# Tuning an antibody against an SCP-2 family protein

The surface we're looking at today is a stretch of strands and loops, dotted with charges, beside a largely hydrophobic helical patch. It belongs to an SCP-2 sterol transfer family protein from Actinomycetota, and our binder was an antibody Fv. Every structure and binding verdict here came from computation, with nothing measured experimentally.

Here was the target: MSTADTKALIAQVITGFQQEVPALQKLKLVFELELRGRGDIQLFRVEVPGPKITRDIASDAKVRLSVPRAEFNELAKDNTIRHWREQFQVGHVTASGPPEILKLIANVVLKQDERTRTRRLSARNSAA

And the starting design: VH: QVQLVQSGAEVKKPGASVKVSCKASGYNTTSYRMEWVRQAPRQGLEWMGEIVIGNKGSRLNQKFKDRVTMTRDTSTSTVYMELSSLRSEDTAVYYCARENSPLGFDYWGQGTLVTVSS VL: DIVMTQTPLSLSVTPGQPASISCRSSQSLDNILGKTLLYWYLHKPGQPPQLLIYEVSKRYSGVPDRFSGSGSGTDFTLKISRVEAEDVGVYYCMQGLYWPPTFGGGTKVEIK

Computed backbone of the complex, before any changes:
Amino acid sequence: MSTADTKALIAQVITGFQQEVPALQKLKLVFELELRGRGDIQLFRVEVPGPKITRDIASDAKVRLSVPRAEFNELAKDNTIRHWREQFQVGHVTASGPPEILKLIANVVLKQDERTRTRRLSARNSAA
Amino acid sequence: QVQLVQSGAEVKKPGASVKVSCKASGYNTTSYRMEWVRQAPRQGLEWMGEIVIGNKGSRLNQKFKDRVTMTRDTSTSTVYMELSSLRSEDTAVYYCARENSPLGFDYWGQGTLVTVSS
Amino acid sequence: DIVMTQTPLSLSVTPGQPASISCRSSQSLDNILGKTLLYWYLHKPGQPPQLLIYEVSKRYSGVPDRFSGSGSGTDFTLKISRVEAEDVGVYYCMQGLYWPPTFGGGTKVEIK
């Protein structure tokens, strides 16, 4: 897969997750995306909300997100909070960075997850 | 077999620079980060920064950002850490270590003693 | 930076007896986004540091089962169920969750 194809996939994933978690559309952040492939580590500087993606130095990144390439491809197909949480919980995906930024991102995502689950539960009960 | 072989011990004057090498072998060296950690006498371990052999990027501990440069030579699978404007408190053993997420630093070089004295 | 405080600073242990090392972080290392990235290393005399434990409690390949890690929040513990002569050295905890990664000050384990 070419660098251009990989950038397009990253943009798709970021945009899709910003729709899944609308509060993230207001978050201004530079993060490093590390894609662990079979023969190389690919590093991308990702500037949000944009997104703007460059295969370049990420020394100004606030957060690192590390994902095996195969799992990133699967997350692109099913880009939900649940799927991301599962990959974090099993340890395939990791994040590191300043404590306040990690807590901010985590709290925003988890608050949206709670709202989504509550909405789905209410809809199921009403349809019964 | 994973090996990290570092350059030999160095003695430097204050104000000089030192460049320590770490040659990696026995694994796909472009697939892992390389970490630099130092240990001063009677002190604990201190993370200095990291680099990827197959990529241009490095990330440095802010404590050292103005004095440390990390580079690599992909053709020889070697990383370098250069510390400038040396002070006596920079006397330490400098280690390279392979980062293997999620395991942490699973293989370490033998260490390079850098002594800074007048 | 996250400060990692280890106690005790040194231990003198009779061979075959248990040892327990405490590591406390200045902030919670509970990871809402997954695994707590808390590690234990052993620095034996004349050798480079070696990885013992990752993700609080998981033993690295080849590490004997007499080593166990536990804890959550700010409090973590490494236990050696029966100390052997080869366990002599300085033990370090490390957190890799929050930048920069930081190490504890070390706990020296000796045989008496």

I'll label binder residues HC for heavy chain or LC for light chain; all others are the target's. Numbering runs sequentially along each chain.

## Round 1: LC I to V at position 32, LC W to F at position 99

LC I32 rested on target A106 and L110. LC W99 lay against R64, S96 and G97, hydrogen-bonding to S96 and G97's backbone. Computed against the starting design, the pair was flat for binding, and was dropped.

LC V32 touched K103 and A106, LC F99 had no lasting partner, and HC S101 met R36. The contacts don't explain why so little changed overall.

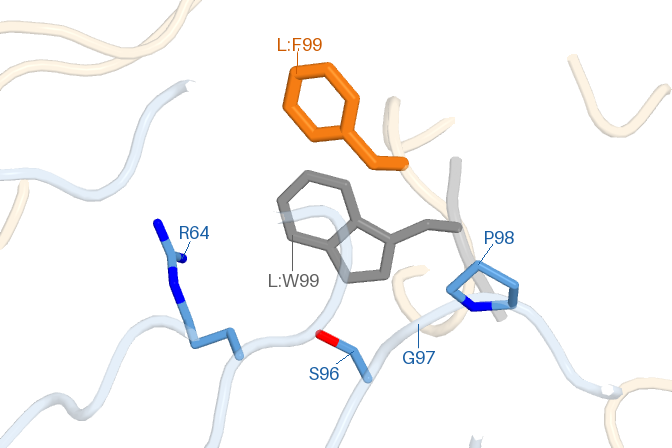
LC W to F at position 99, old side chain gray and new orange, with target R64, S96, G97 and P98 in blue. Each close-up shows one of several predicted models, with close polar atoms joined by dashes; the text follows the consensus of the predictions, so the two can differ.

## Round 2: HC R to K at position 33, LC Y to E at position 98

HC R33 formed salt bridges with target E32 and E34, while LC Y98 covered P99 and L102. The modelled interface after these mutations was plausibly far less stable.

No reliable pose emerged. Lysine may bridge those carboxylates poorly, or glutamate may not suit that nonpolar patch.

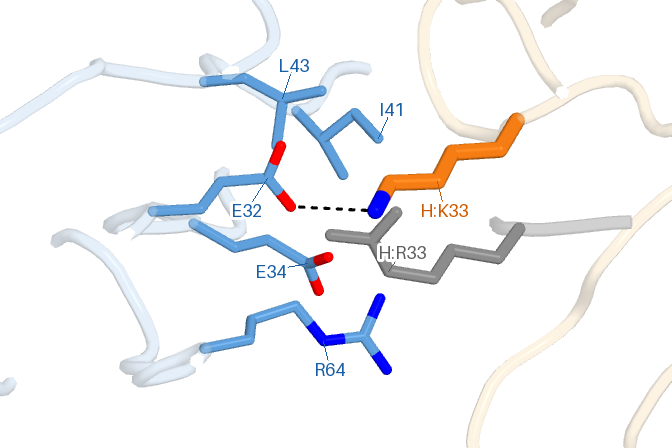
HC R to K at position 33, with target E32, E34 and R64.

## Round 3: HC N to D at position 100, LC G to S at position 34

HC N100 had no consistent contact, and LC G34 grazed target F88 and Q89. Honestly, this mutant looked like an improvement in the predictions, and became the running best.

LC S34 settled against A95, hydrogen-bonding to its backbone, while LC L33 reached I105 and LC L97 reached L102. HC D100 remained unengaged. I suspect the hydroxyl anchored its loop, though neither mutation was tested alone.

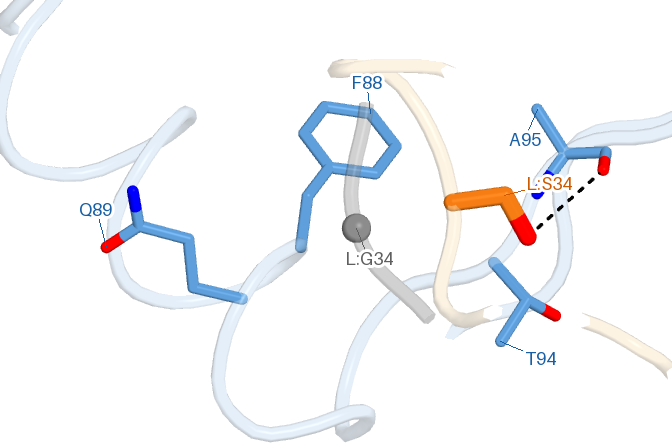
LC G to S at position 34, with target F88, Q89, T94 and A95.

## Round 4: LC L to S at position 33, LC W to D at position 99

LC L33 nestled among target F88, L102, I105 and A106. LC W99 spanned K62 through R64 and S96 through P98. Computed against the running best, the pair was strongly negative for binding.

The binder couldn't be placed confidently, perhaps because small polar side chains left both surfaces uncovered.

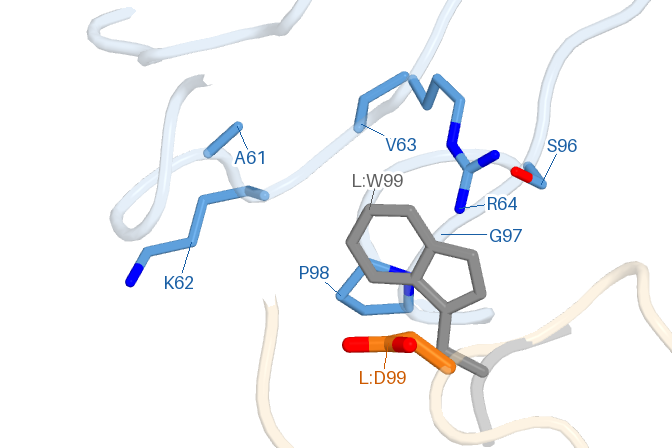
LC W to D at position 99, with target K62, R64, S96 and P98.

## Round 5: LC L to T at position 97

LC L97 leaned on target L102 and shared a backbone hydrogen bond with G97. The predicted interface afterward was plausibly much less stable.

Threonine kept the hydrogen bond but lost L102. It was probably too short and polar to reach and cover that helical residue.

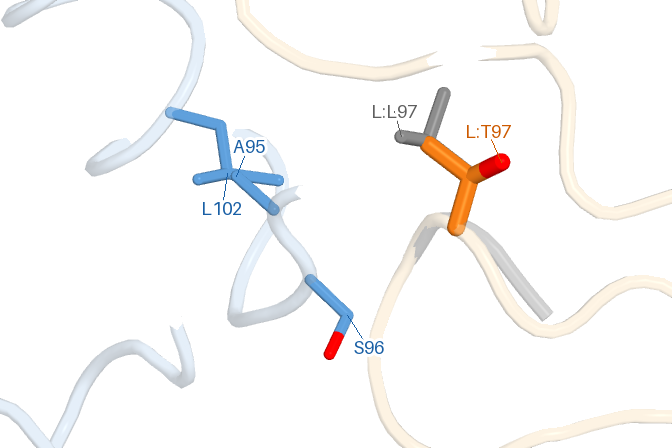
LC L to T at position 97, with target A95, S96 and L102.

## Round 6: HC V to I at position 52, HC S to D at position 101

HC V52 touched target L43, and HC S101 hydrogen-bonded to S66. Honestly, the modelled mutant looked like a big step backward.

There was no trustworthy pose. Aspartate may have repelled nearby E34, or isoleucine may have crowded L43.

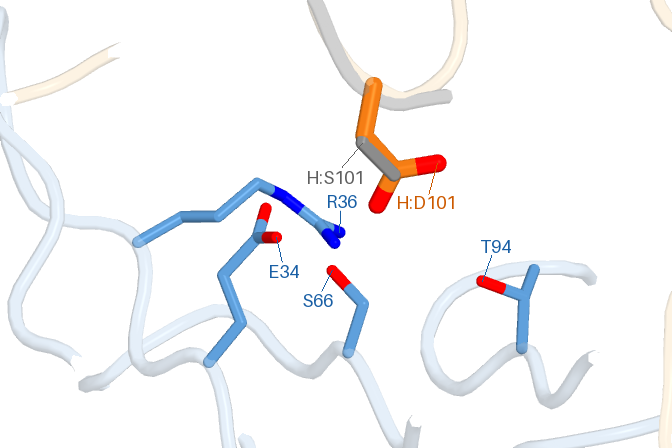
HC S to D at position 101, laid onto the earlier pose, with target E34, R36 and S66.

## Round 7: LC I to L at position 32, LC L to I at position 33

LC I32 contacted target A106 and L110; LC L33 contacted F88, L102, I105 and A106. Computed against the running best, the swap was negative for binding.

LC L32 kept only L110, LC I33 kept F88 and A106, and LC L97 lost L102. With hydrophobicity nearly unchanged, side-chain branching probably mattered.

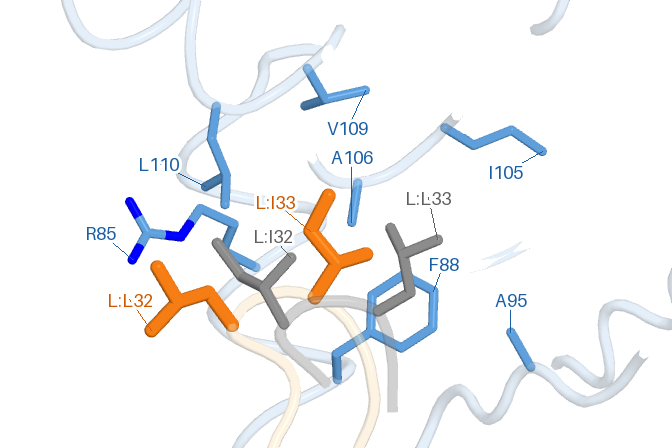
LC I to L at position 32 and L to I at position 33, with target F88, I105, A106 and L110.

## Round 8: HC R to Y at position 33, LC S to G at position 34

HC R33 paired with target E32 and E34, and LC S34 held A95's backbone. The computed interface after these mutations was plausibly less stable.

Tyrosine hydrogen-bonded to E32 and R64 and touched L43 and I57, but the salt bridges vanished, and glycine released A95. The new packing apparently couldn't cover the combined losses.

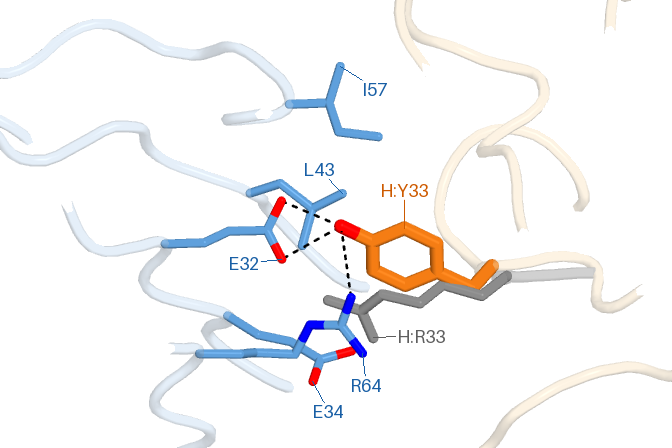
HC R to Y at position 33, with target E32, E34, L43, I57 and R64.

## Round 9: LC K to E at position 35, LC G to E at position 96

LC K35 ran along target Q89 through G91, hydrogen-bonding to Q89's backbone. LC G96 brushed S96. Honestly, this mutant looked like a large predicted setback.

Its placement was uncertain. Glutamate cannot donate lysine's hydrogen bond, and it may also have crowded the glycine's spot.

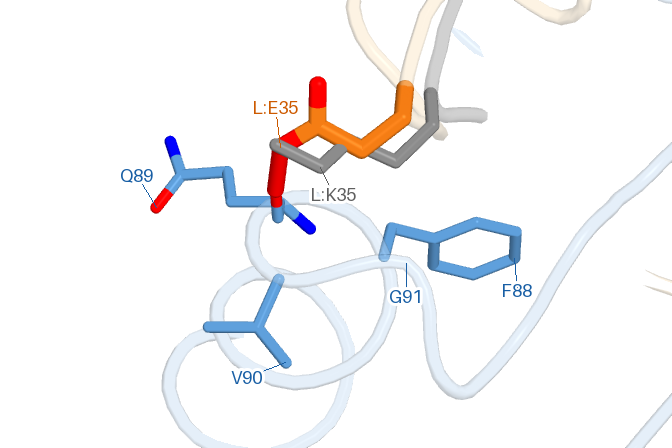
LC K to E at position 35, with target Q89, V90 and G91.

## Round 10: LC W to F at position 99

LC W99 covered target K62 through R64 and S96 through P98, hydrogen-bonding to S96. Computed against the running best, this mutation was sharply negative for binding.

Phenylalanine held only G97, and HC S101 and LC S34 lost their hydrogen bonds. Tryptophan's larger ring and NH probably mattered here. Yet round 1 included this mutation and came out level, so its cost seemed to depend on the surrounding sequence.

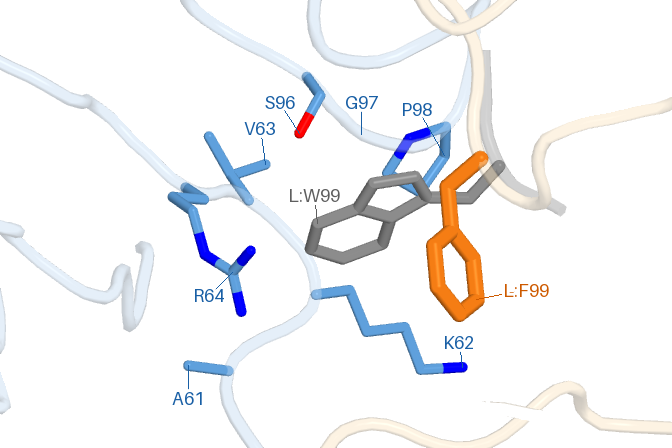
LC W to F at position 99, with target K62, R64, S96 and G97.

## Round 11: HC E to S at position 50, LC W to Q at position 99

HC E50 formed a salt bridge with target R64, part of the surface under LC W99. The modelled interface afterward was plausibly far less stable.

No dependable pose appeared. Removing both R64's charge partner and its aromatic cover may have been too much.

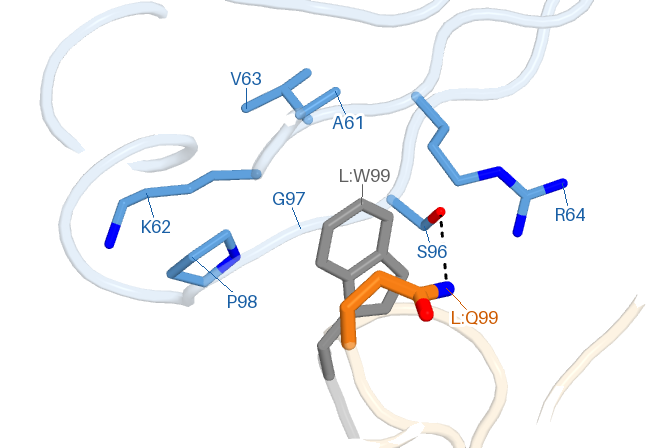
LC W to Q at position 99, with target R64, S96 and G97.

## Round 12: HC P to D at position 102

HC P102, in CDR-H3, only skimmed target R36. Honestly, the mutant looked like a predicted improvement, and took over as the running best.

Aspartate made a salt bridge with R36, the likely source of the gain. Elsewhere, HC S31 hydrogen-bonded to D40, LC I32 reached V109, and LC K35 left Q89.

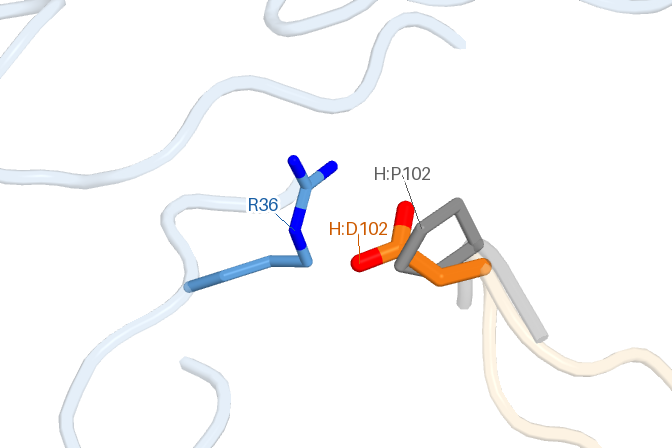
HC P to D at position 102, with target R36.

## Round 13: LC K to H at position 35

LC K35 now lay against target G91 and T94. Computed against the running best, the mutation was heavily negative for binding.

Without a reliable pose, I can only infer that a short, rigid ring couldn't follow lysine's flexible path.

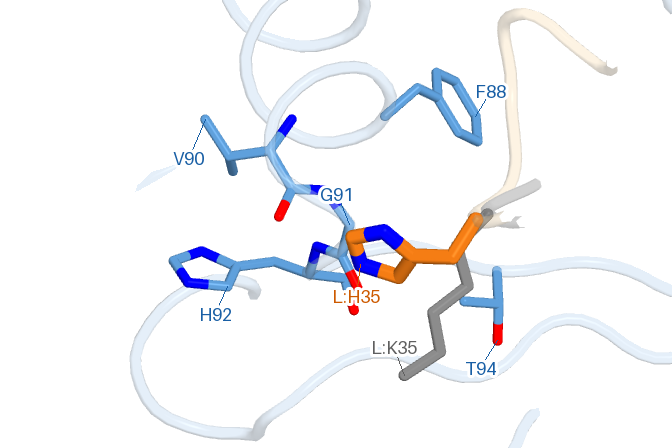
LC K to H at position 35, laid onto the earlier pose, with target G91, H92 and T94.

## Round 14: HC S to A at position 58, LC S to G at position 34

HC S58 scarcely met target S59. LC S34 touched T94 and hydrogen-bonded to A95's backbone. The predicted interface afterward was plausibly much less stable.

The pose was unresolved. Losing the A95 bond would fit round 8, but either missing hydroxyl could have contributed.

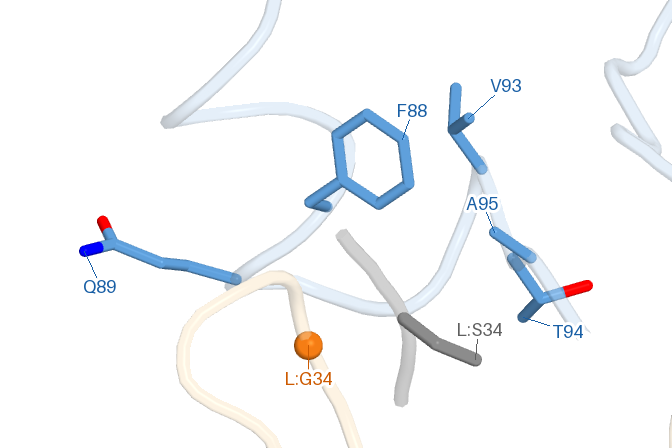
LC S to G at position 34, with target F88, T94 and A95.

## Round 15: HC S to I at position 31, HC Y to L at position 32

HC S31 hydrogen-bonded to target D40 and, like HC Y32, touched I41. Honestly, the modelled mutant looked like an improvement, and became the running best.

HC I31 covered I41 and L43, while HC L32 had no lasting contact. HC N55 gained hydrogen bonds to the backbone of R55 and I57, and HC G57 to that of I57. Isoleucine plausibly suited the hydrophobic strand, though the credit belongs to the pair.

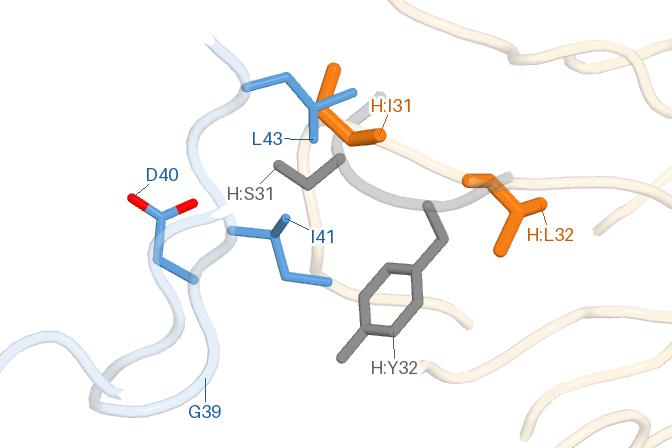
HC S to I at position 31 and Y to L at position 32, with target D40, I41 and L43.

## Round 16: HC E to D at position 50, LC G to R at position 96

HC E50 paired with target R64, and LC G96 grazed S96. Computed against the running best, the pair was flat for binding, and wasn't kept.

HC D50 preserved the salt bridge, HC E99 also paired with R64, and LC R96 hardly touched the target. Keeping the negative charge may have sufficed.

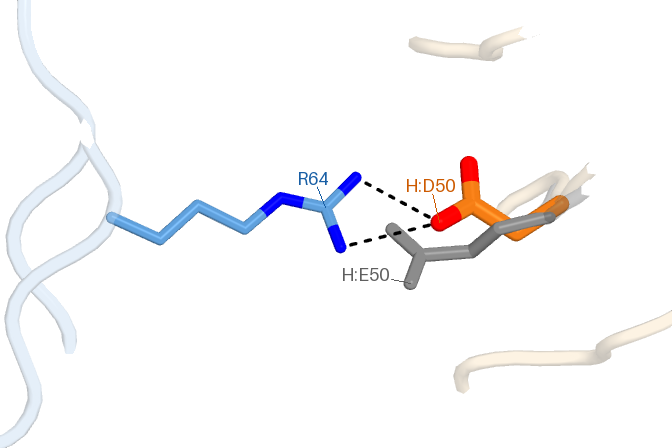
HC E to D at position 50, with target R64.

## Round 17: HC N to K at position 28, HC R to Q at position 33

HC N28 brushed target G39, and HC R33 bridged E32 and E34. The computed interface afterward was plausibly far less stable.

No convincing pose emerged. Neutral glutamine cannot form salt bridges, my likelier explanation, though the added lysine wasn't tested separately.

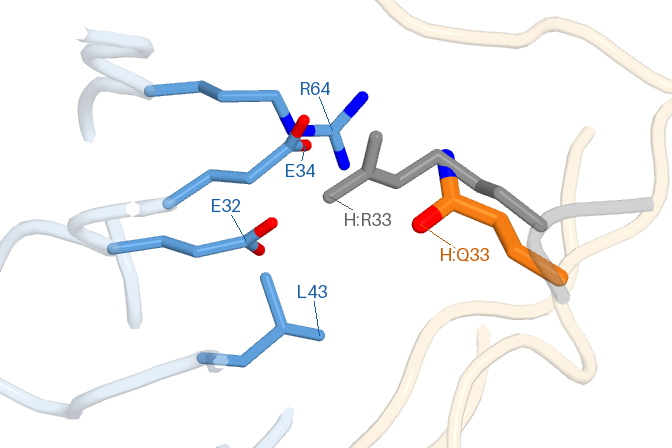
HC R to Q at position 33, laid onto the earlier pose, with target E32, E34 and R64.

## The design carried forward

The overall best came from round 15 and also carried the mutations of rounds 3 and 12. Its predicted binding was far better than the start's, with a confidently modelled interface.

Here was its sequence: VH: QVQLVQSGAEVKKPGASVKVSCKASGYNTTILRMEWVRQAPRQGLEWMGEIVIGNKGSRLNQKFKDRVTMTRDTSTSTVYMELSSLRSEDTAVYYCAREDSDLGFDYWGQGTLVTVSS VL: DIVMTQTPLSLSVTPGQPASISCRSSQSLDNILSKTLLYWYLHKPGQPPQLLIYEVSKRYSGVPDRFSGSGSGTDFTLKISRVEAEDVGVYYCMQGLYWPPTFGGGTKVEIK

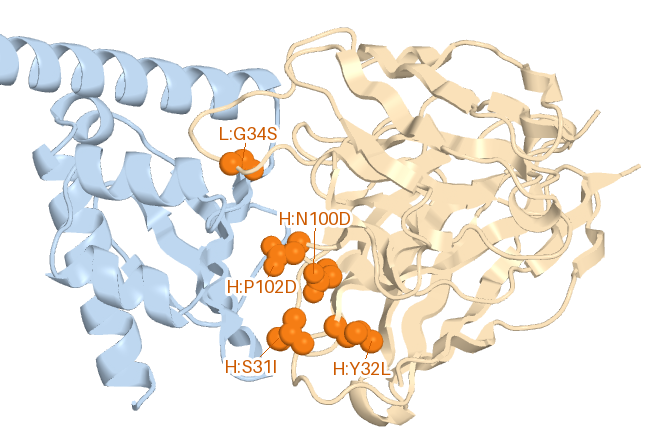
The whole final complex, target pale blue and binder pale orange, with side chains that differ from the start as orange spheres.

## What this target wants

On the light chain, the predictions favored well-fitted hydrophobic side chains: LC I32 and LC L33 on the helical patch, LC L97 and probably LC Y98 against L102, and LC W99 across R64 and S96 through P98. They also favored a hydroxyl at LC S34 for A95's backbone, and flexible LC K35 along G91 through T94.

On the heavy chain, they favored complementary charges: HC R33 for E32 and E34, an acid at HC position 50 for R64, and HC D102 for R36, alongside nonpolar HC I31 over I41 and L43.

The clearest predicted penalties, from single mutations, came with threonine at LC position 97, histidine at LC position 35 and, depending on context, phenylalanine at LC position 99. Paired mutations argued more tentatively against replacing HC R33, removing LC S34's hydroxyl, reshaping LC L33, or putting an acid at HC position 101, beside target E34.